# Reading a nanobody interface with Borrelia acylphosphatase

The target is acylphosphatase from Borrelia garinii subsp. bavariensis, a small enzyme of a family that hydrolyzes acyl phosphates. The binder is a nanobody.

Target sequence: MYKQQYFISGKVQGVGFRFFTEQIANNMKLKGFVKNLNDGRVEIVAFFNTNEQMKKFEKLLKNGNKYSNIENIEKKTLDENYPFQFNNFKIYY

Starting nanobody: DVQLQASGGGSVQAGGSLRLSCVASQNIEDFWSIGWYRQVPGSQRERVALIGSRKITYAGSVEGRFTISRDNAKNSIYLQMNNLKPEDSAVYYCRANLFRLYWGQGTQVTVSS

The predicted pose of the binder on its target:
């Protein structure tokens, strides 16, 4: 199980990026969430069963939707003590 | 690990031109973004030009005068700087993002009036 947290900067809010991310995650049957942060970034938390699944998600995310422009991505691995569990992938408001 | 080497700085009279180059240790297409930042002593680094995931952005102060470009075959990006002004004097840095930030060594640009 790979638990990853992403912080994404650029033109990523108000451009359908959360819906784009949710569509990718649901097609891949991933669990987690995507939400807008008050500082203008987007946060994604996603749980992966394999490294290959994680790399596929990251590649699809890099393509973006046509309205967004990703300028920076920071990635952090979440540890086993991360307290939240997910049954699906949600947009968080 | 990503290595970036910037070059092409120098001294020029106002109104002149310079071209900066940055060679990366890997394919430009691997990066989420790559571009140019500059810094005057005592200030934070400011974005000059950035190739993002879908489009290029410029600082307003350089738009129409500076052009960023890339040559994937040479793992390189360039900054063509035209109609240079004294306020463009700074150390210019190449920056790339691949899940974290990578910075090249700076190259000094000095524009005299």
């Amino acid at each position: 199980m790979y638990k990853q947290q992403y912080f994404i900067s650029g033109k990523v809010q108000g451009v359908g990026f959360r819906f784009f991310t949710e569509q990718i995650a649901n097609n891949m049957k991933l669990k987690g969430f995507v939400k807008n942060l008050n500082d203008g970034r987007v946060e994604i938390v996603a749980f992966f069963n394999t490294n290959e699944q994680m790399k596929k998600f990251e590649k699809l995310l890099k393509n973006g939707n046509k309205y967004s422009n990703i300028e920076n991505i920071e990635k952090k691995t979440l540890d086993e003590n991360y307290p939240f569990q997910f049954n699906n992938f949600k947009i968080y408001y | 690990d990503v290595q970036l080497q910037a070059s092409g700085g120098g001294s020029v009279q106002a109104g002149g031109s310079l071209r900066l180059s940055c060679v990366a240790s890997q394919n430009i297409e691997d990066f989420w973004s790559i571009g140019w930042y500059r810094q005057v002593p005592g200030s934070q680094r400011e974005r000059v030009a950035l190739i993002g995931s879908r489009k290029i952005t410029y600082a307003g102060s350089v738009e129409g005068r500076f052009t960023i470009s890339r040559d994937n075959a040479k793992n390189s990006i360039y900054l063509q700087m035209n109609n240079l002004k004294p306020e463009d004097s700074a150390v210019y840095y190449c920056r790339a993002n691949l899940f974290r930030l990578y910075w090249g060594q700076g190259t000094q640009v000095t524009v005299s009036s």

The target site runs from a helix (E58, K62, N63) through a loop (G64, N65, S68, N69, I70) into a strand (E71 to K75), with Y6 on another strand. Numbering is sequential along each chain and follows no antibody scheme.

All structures and binding effects here are computed rather than measured, so they may be mistaken. Each step makes replacements in the parent, the best nanobody so far, and is judged against it.

## Step 1: S53G

What happens when S53, in CDR2, loses its side chain?

Prediction: S53G is expected to reduce affinity greatly. In the parent, S53 lies against target I70 and hydrogen bonds to its backbone through both hydroxyl and main chain, while its main chain also bonds to target N69. The variant has no reliable pose, plausibly because glycine lacks the hydroxyl and loosens the loop.

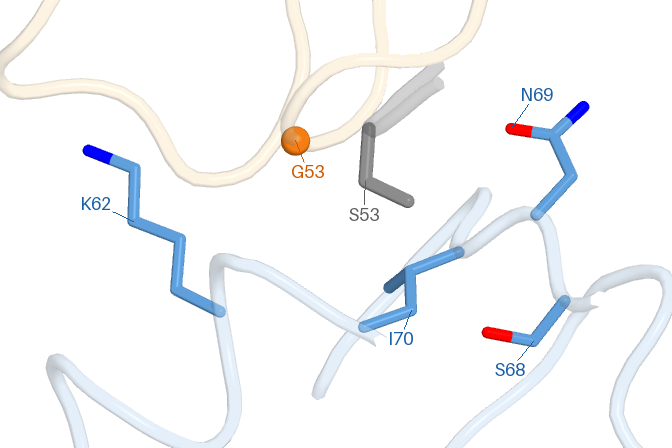
S53G near target K62, S68, N69 and I70, with the old side chain gray, the new one orange and target residues blue. Throughout, dashed lines are the polar contacts of just the one model drawn; the text follows the consensus of the predictions, so the two can differ.

## Step 2: S53P

How does proline fare at the same position?

Prediction: S53P comes out far behind in the prediction, with no dependable placement on the target. Proline has neither a hydroxyl nor a backbone NH, so it probably cannot reproduce serine's bonds to the target loop.

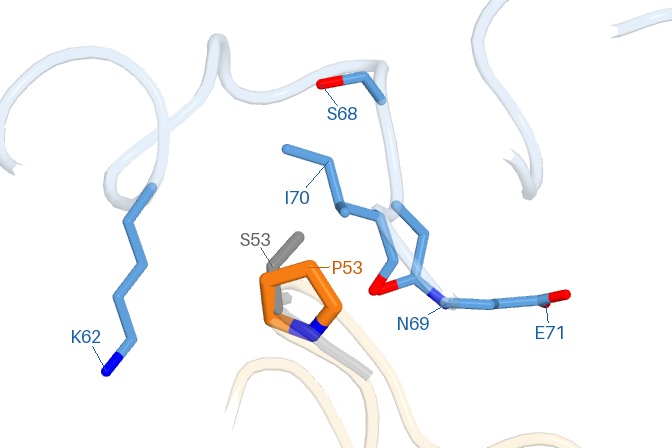
S53P laid onto the parent's pose, with target K62, S68, N69, I70 and E71.

## Step 3: L101I

What follows from exchanging leucine for its isomer in CDR3?

Prediction: L101I is predicted to be neutral and is not kept. Both side chains only graze target N72. Nanobody R95 trades a hydrogen bond to the target's E71 backbone for one to N72, with no evident net benefit.

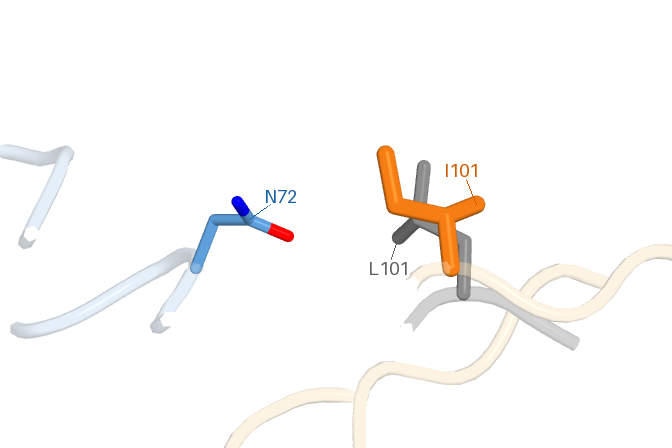
L101I beside target N72.

## Step 4: F31I and G52L

What is the effect of pairing F31I in CDR1 with G52L in CDR2?

Prediction: The pair is predicted to be strongly deleterious. In the parent, F31 brushes target K62, and G52 brushes target N69 and I70. The variant's pose is uncertain. Leucine may crowd the neighboring S53 contacts, but neither replacement is tested alone.

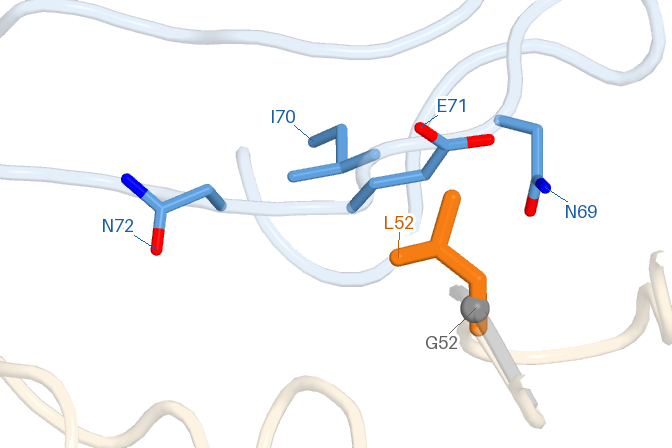
G52L laid onto the parent's pose, with target N69, I70, E71 and N72.

## Step 5: S33I and S53D

How does the nanobody respond to S33I in CDR1 together with S53D in CDR2?

Prediction: A large drop in affinity is expected, and no credible pose emerges. The parent's serines hydrogen bond to the target backbone, S33 at E71 and S53 at I70. Neither isoleucine nor charged aspartate can donate a side-chain hydrogen bond, so either or both could be responsible.

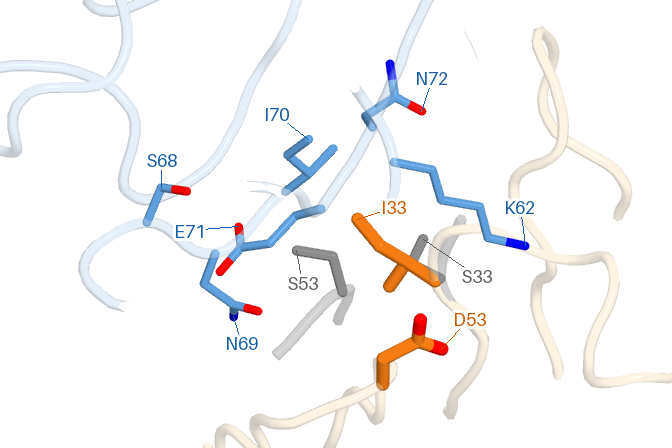
S33I and S53D laid onto the parent's pose, with target K62 and S68 through N72.

## Step 6: L50D

What does an acid do in place of L50 in CDR2?

Prediction: L50D is predicted to be highly deleterious, leaving the complex without a trustworthy pose. Leucine rests against target E71, which forms a salt bridge with R47 of the nanobody framework. Aspartate likely gives up that packing and repels the glutamate.

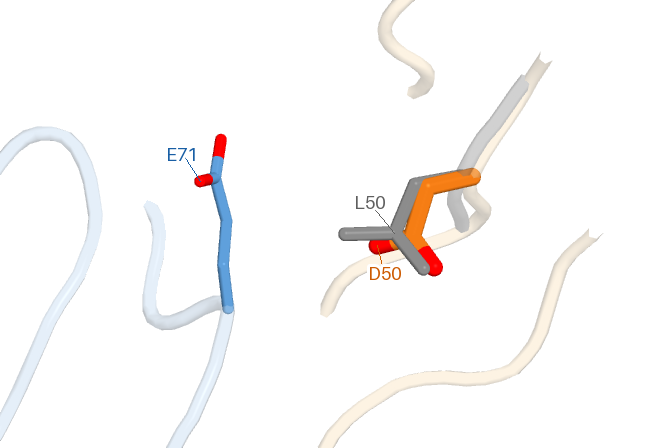
L50D laid onto the parent's pose, with target E71.

## Step 7: R54K

Does it matter which basic residue occupies position 54 in CDR2?

Prediction: R54K is expected to enhance affinity and becomes the parent. Arginine hydrogen bonds to the target backbone at N63, G64 and N65 and leans on N65 and K66. Lysine keeps the N63 bond and the main-chain bond to target N69, and now packs against N69. With fewer hydrogen bonds, the contacts do not readily explain the gain.

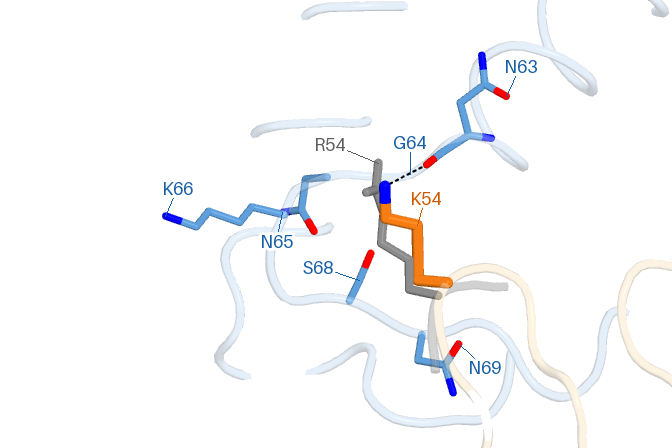
R54K with target N63, G64, N65, K66, S68 and N69.

## Step 8: L101V

How does a shorter branched side chain do at CDR3 position 101?

Prediction: L101V comes out ahead in the prediction and is carried forward. Valine, like leucine, scarcely reaches target N72. Nanobody R95 moves its hydrogen bond from the target's E71 backbone to N72, but it does so with the neutral L101I too, so that shift alone does not explain the improvement.

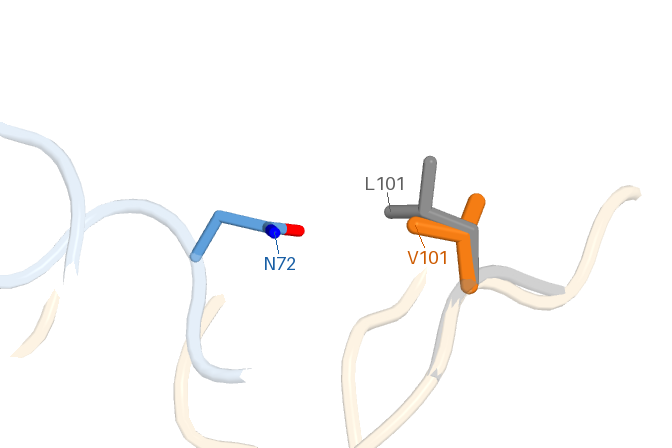
L101V beside target N72.

## Step 9: S53A

What is the result of placing alanine at CDR2 position 53?

Prediction: S53A is expected to reduce affinity sharply, and its pose is unresolved. Alanine differs from serine only by the hydroxyl. Together with the glycine and proline results, this suggests that the hydroxyl's bond to the target's I70 backbone is central.

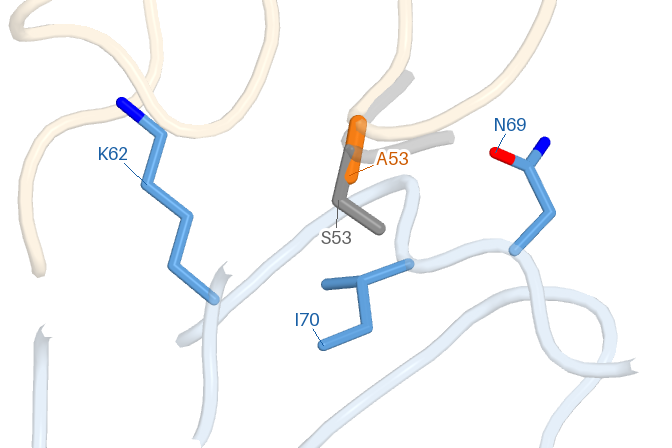
S53A with target K62, N69 and I70.

## Step 10: E29D

What happens if the acidic side chain at CDR1 position 29 is shortened?

Prediction: E29D comes out about level in the prediction, so the parent stands. Both residues hydrogen bond to target K62 through their main chain, which presumably makes side-chain length unimportant here.

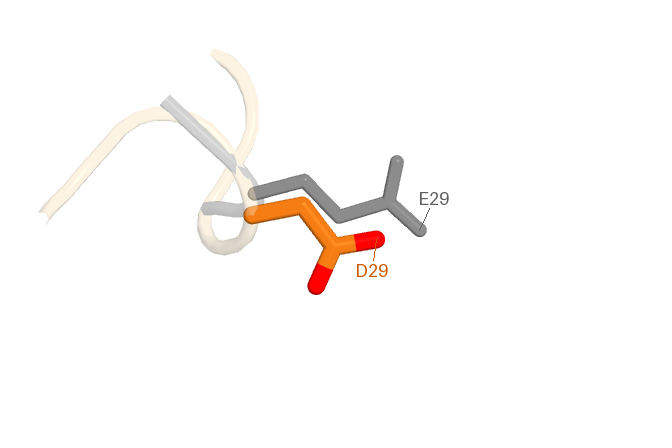
E29D, with no target residue close enough to be drawn.

## Step 11: G52I and K55L

How do two aliphatic replacements in CDR2, G52I and K55L, fare together?

Prediction: They fall far behind in the prediction, without a convincing pose. The parent's G52 lightly touches target N69 and I70. K55 packs against target N69 and bonds to it through the main chain, though it also sits near the like charge of target K11. Removing that repulsion does not rescue the pair. Crowding at position 52 would fit step 4 too, but remains unproven.

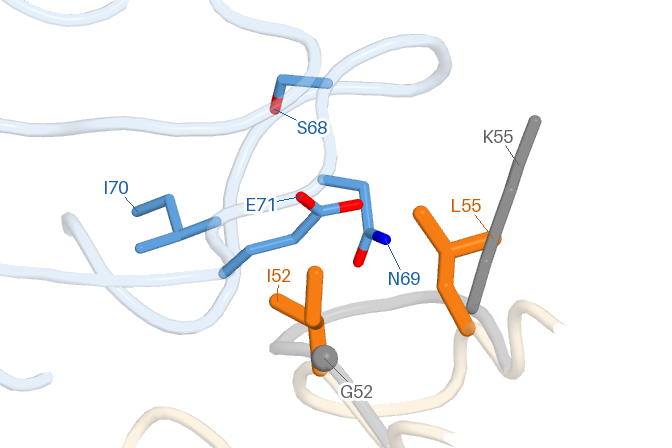
G52I and K55L laid onto the parent's pose, with target S68, N69, I70 and E71.

## Step 12: S33Y and F99L

What comes of combining S33Y in CDR1 with F99L in CDR3?

Prediction: The combination is predicted to be severely deleterious. In the parent, S33 sits against target E71 and bonds to its backbone, while F99 covers target E58, I73 and K75 and pairs with the K75 backbone. The variant cannot be placed reliably. Tyrosine may be too bulky, or leucine too small to replace the ring.

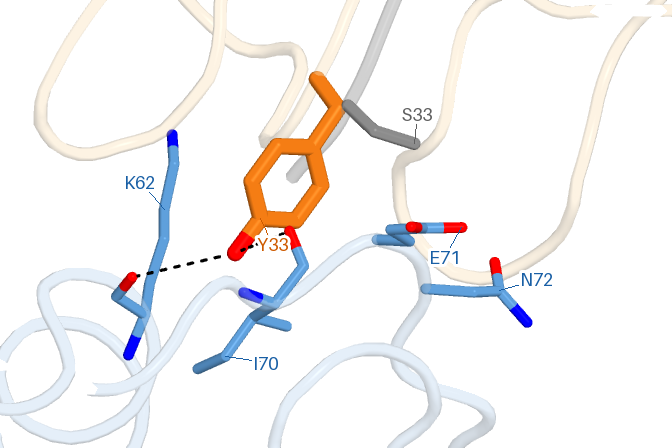
S33Y with target K62, I70, E71 and N72.

## Step 13: T57D

What is the effect of adding a negative charge at CDR2 position 57?

Prediction: T57D is expected to reduce affinity substantially. Threonine makes only glancing contact with target N69 and E71, whereas aspartate puts a like charge close to E71. Repulsion is the likely cause, as with L50D, so even a peripheral position can matter.

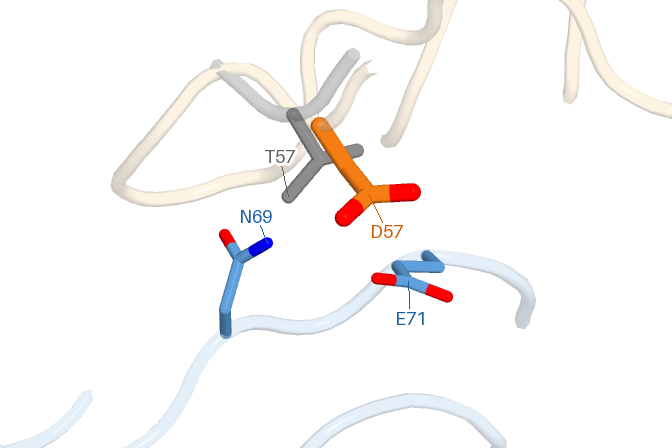
T57D with target N69 and E71.

## Step 14: S53P

How does S53P behave in a parent that now carries K54 and V101?

Prediction: It is again predicted to be strongly deleterious, with no settled pose. S53 still makes the same bonds to target N69 and I70, and the intervening replacements apparently do not compensate for disturbing them.

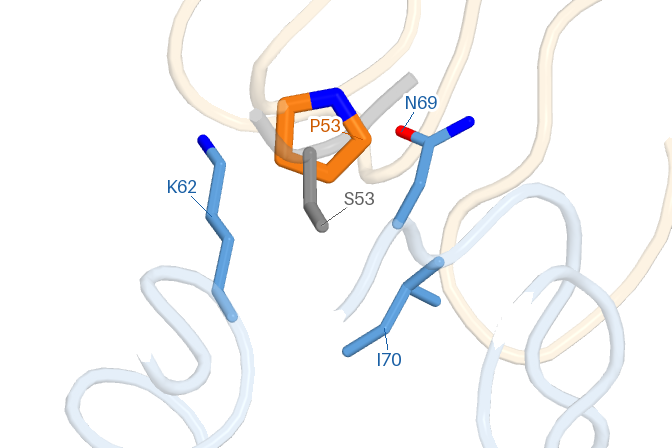
S53P with target K62, N69 and I70.

## Step 15: F31L and W32F

What happens when two adjacent CDR1 residues shrink, through F31L and W32F?

Prediction: The pair is predicted to be beneficial, and both enter the parent. F31's main-chain bond to target K62 gives way to a light touch from leucine. W32 spans target E58, L61, K62, I70 and I73, while phenylalanine contacts just K62 and I73. Meanwhile, nanobody F99 gains packing against target Y6 and a backbone pairing with I73. A smaller CDR1 may let CDR3 settle closer, though neither replacement can be credited alone.

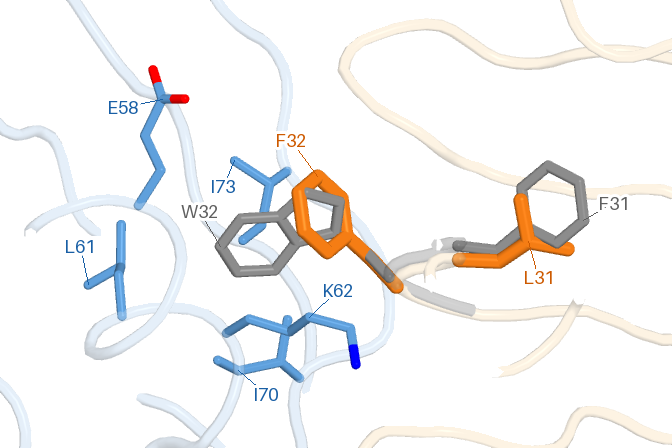
F31L and W32F with target E58, L61, K62, I70 and I73.

## Step 16: N97L

How does a nonpolar residue of similar size do at CDR3 position 97?

Prediction: Affinity is expected to drop steeply with N97L, and the pose becomes doubtful. Asparagine lies against target N72 and hydrogen bonds to both N72 and the I73 backbone. Leucine can make neither side-chain bond, which probably accounts for the loss.

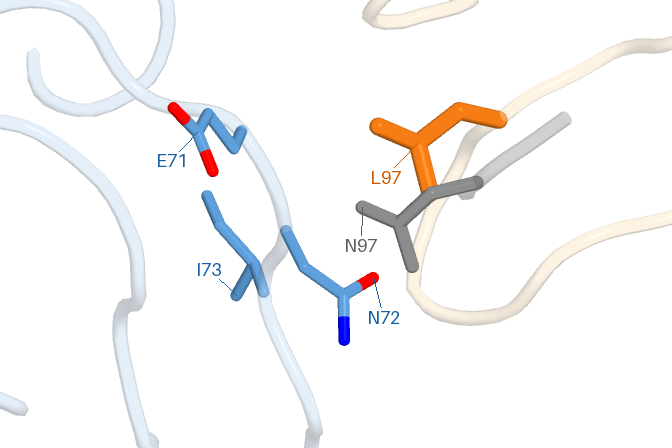
N97L with target E71, N72 and I73.

## Step 17: L50R and F99M

What follows from L50R in CDR2 together with F99M in CDR3?

Prediction: This variant comes out far behind in the prediction and lacks a reliable pose. The parent's L50 packs against target E71, while F99 contacts target Y6, E58, I73 and K75 and pairs with the strand backbone. Arginine might attract E71 but could crowd nanobody R47, and methionine lacks the flat ring. Their effects cannot be separated.

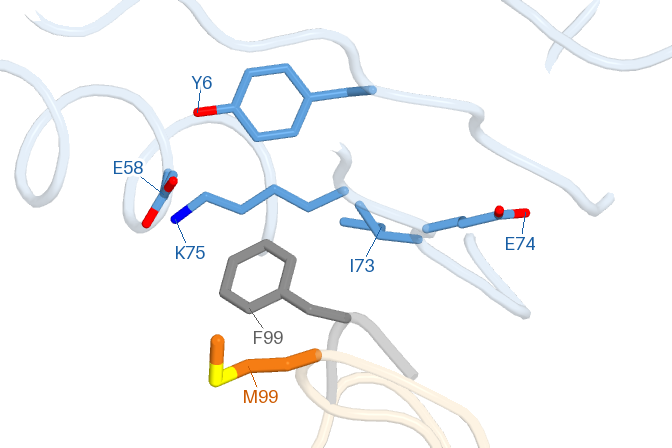
F99M laid onto the parent's pose, with target Y6, E58, I73, E74 and K75.

## Step 18: L31Q

What does a polar side chain do at CDR1 position 31?

Prediction: L31Q is predicted to be strongly deleterious. Both residues merely skim target K62, yet nanobody F99 loses its backbone pairing with target I73 and K75. The effect seems indirect: a hydrophobic residue at 31 may help hold CDR3 in position.

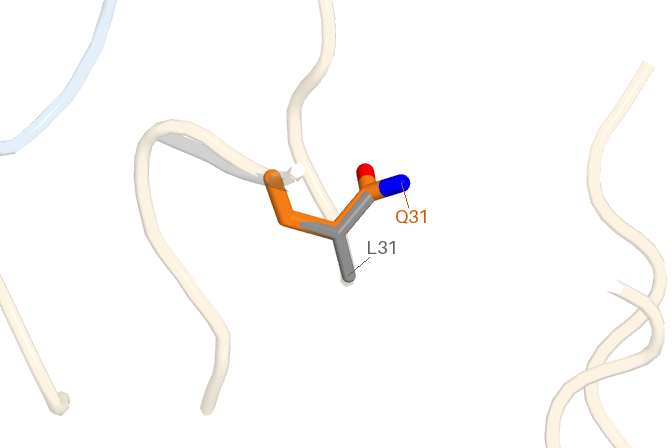
L31Q, with no target residue close enough to be drawn.

## What this target wants

The best design carries R54K, L101V, F31L and W32F. It comes out far ahead of the starting nanobody in the prediction, with a confidently modelled interface.

Final nanobody: DVQLQASGGGSVQAGGSLRLSCVASQNIEDLFSIGWYRQVPGSQRERVALIGSKKITYAGSVEGRFTISRDNAKNSIYLQMNNLKPEDSAVYYCRANLFRVYWGQGTQVTVSS

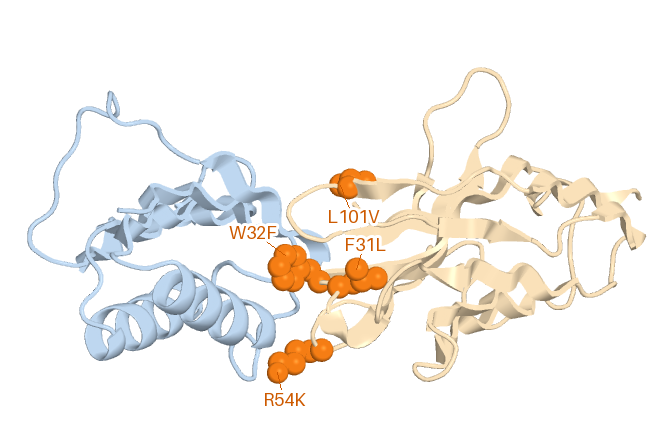
The final complex, with the target pale blue, the nanobody pale orange and side chains that differ from the start as orange spheres.

The predictions favor a binder that hydrogen bonds along the target's loop and strand from N69 to K75. The clearest needs are serine at nanobody position 53, facing target I70, and asparagine at 97, facing target N72 and I73. Small, polar S33 and aromatic F99 also carry the modelled interface, although they are changed only in pairs.

Around target E71, the favored design keeps the R47 salt bridge and hydrophobic L50. Elsewhere, the predictions prefer lysine at nanobody position 54, valine at 101, and leucine at 31 paired with phenylalanine at 32, while position 29 accepts either acid. They argue against negative charge at 50 or 57, removing the hydrogen-bonding groups at 53 or 97, glutamine at 31 and, more tentatively, bulk at 33 or 52.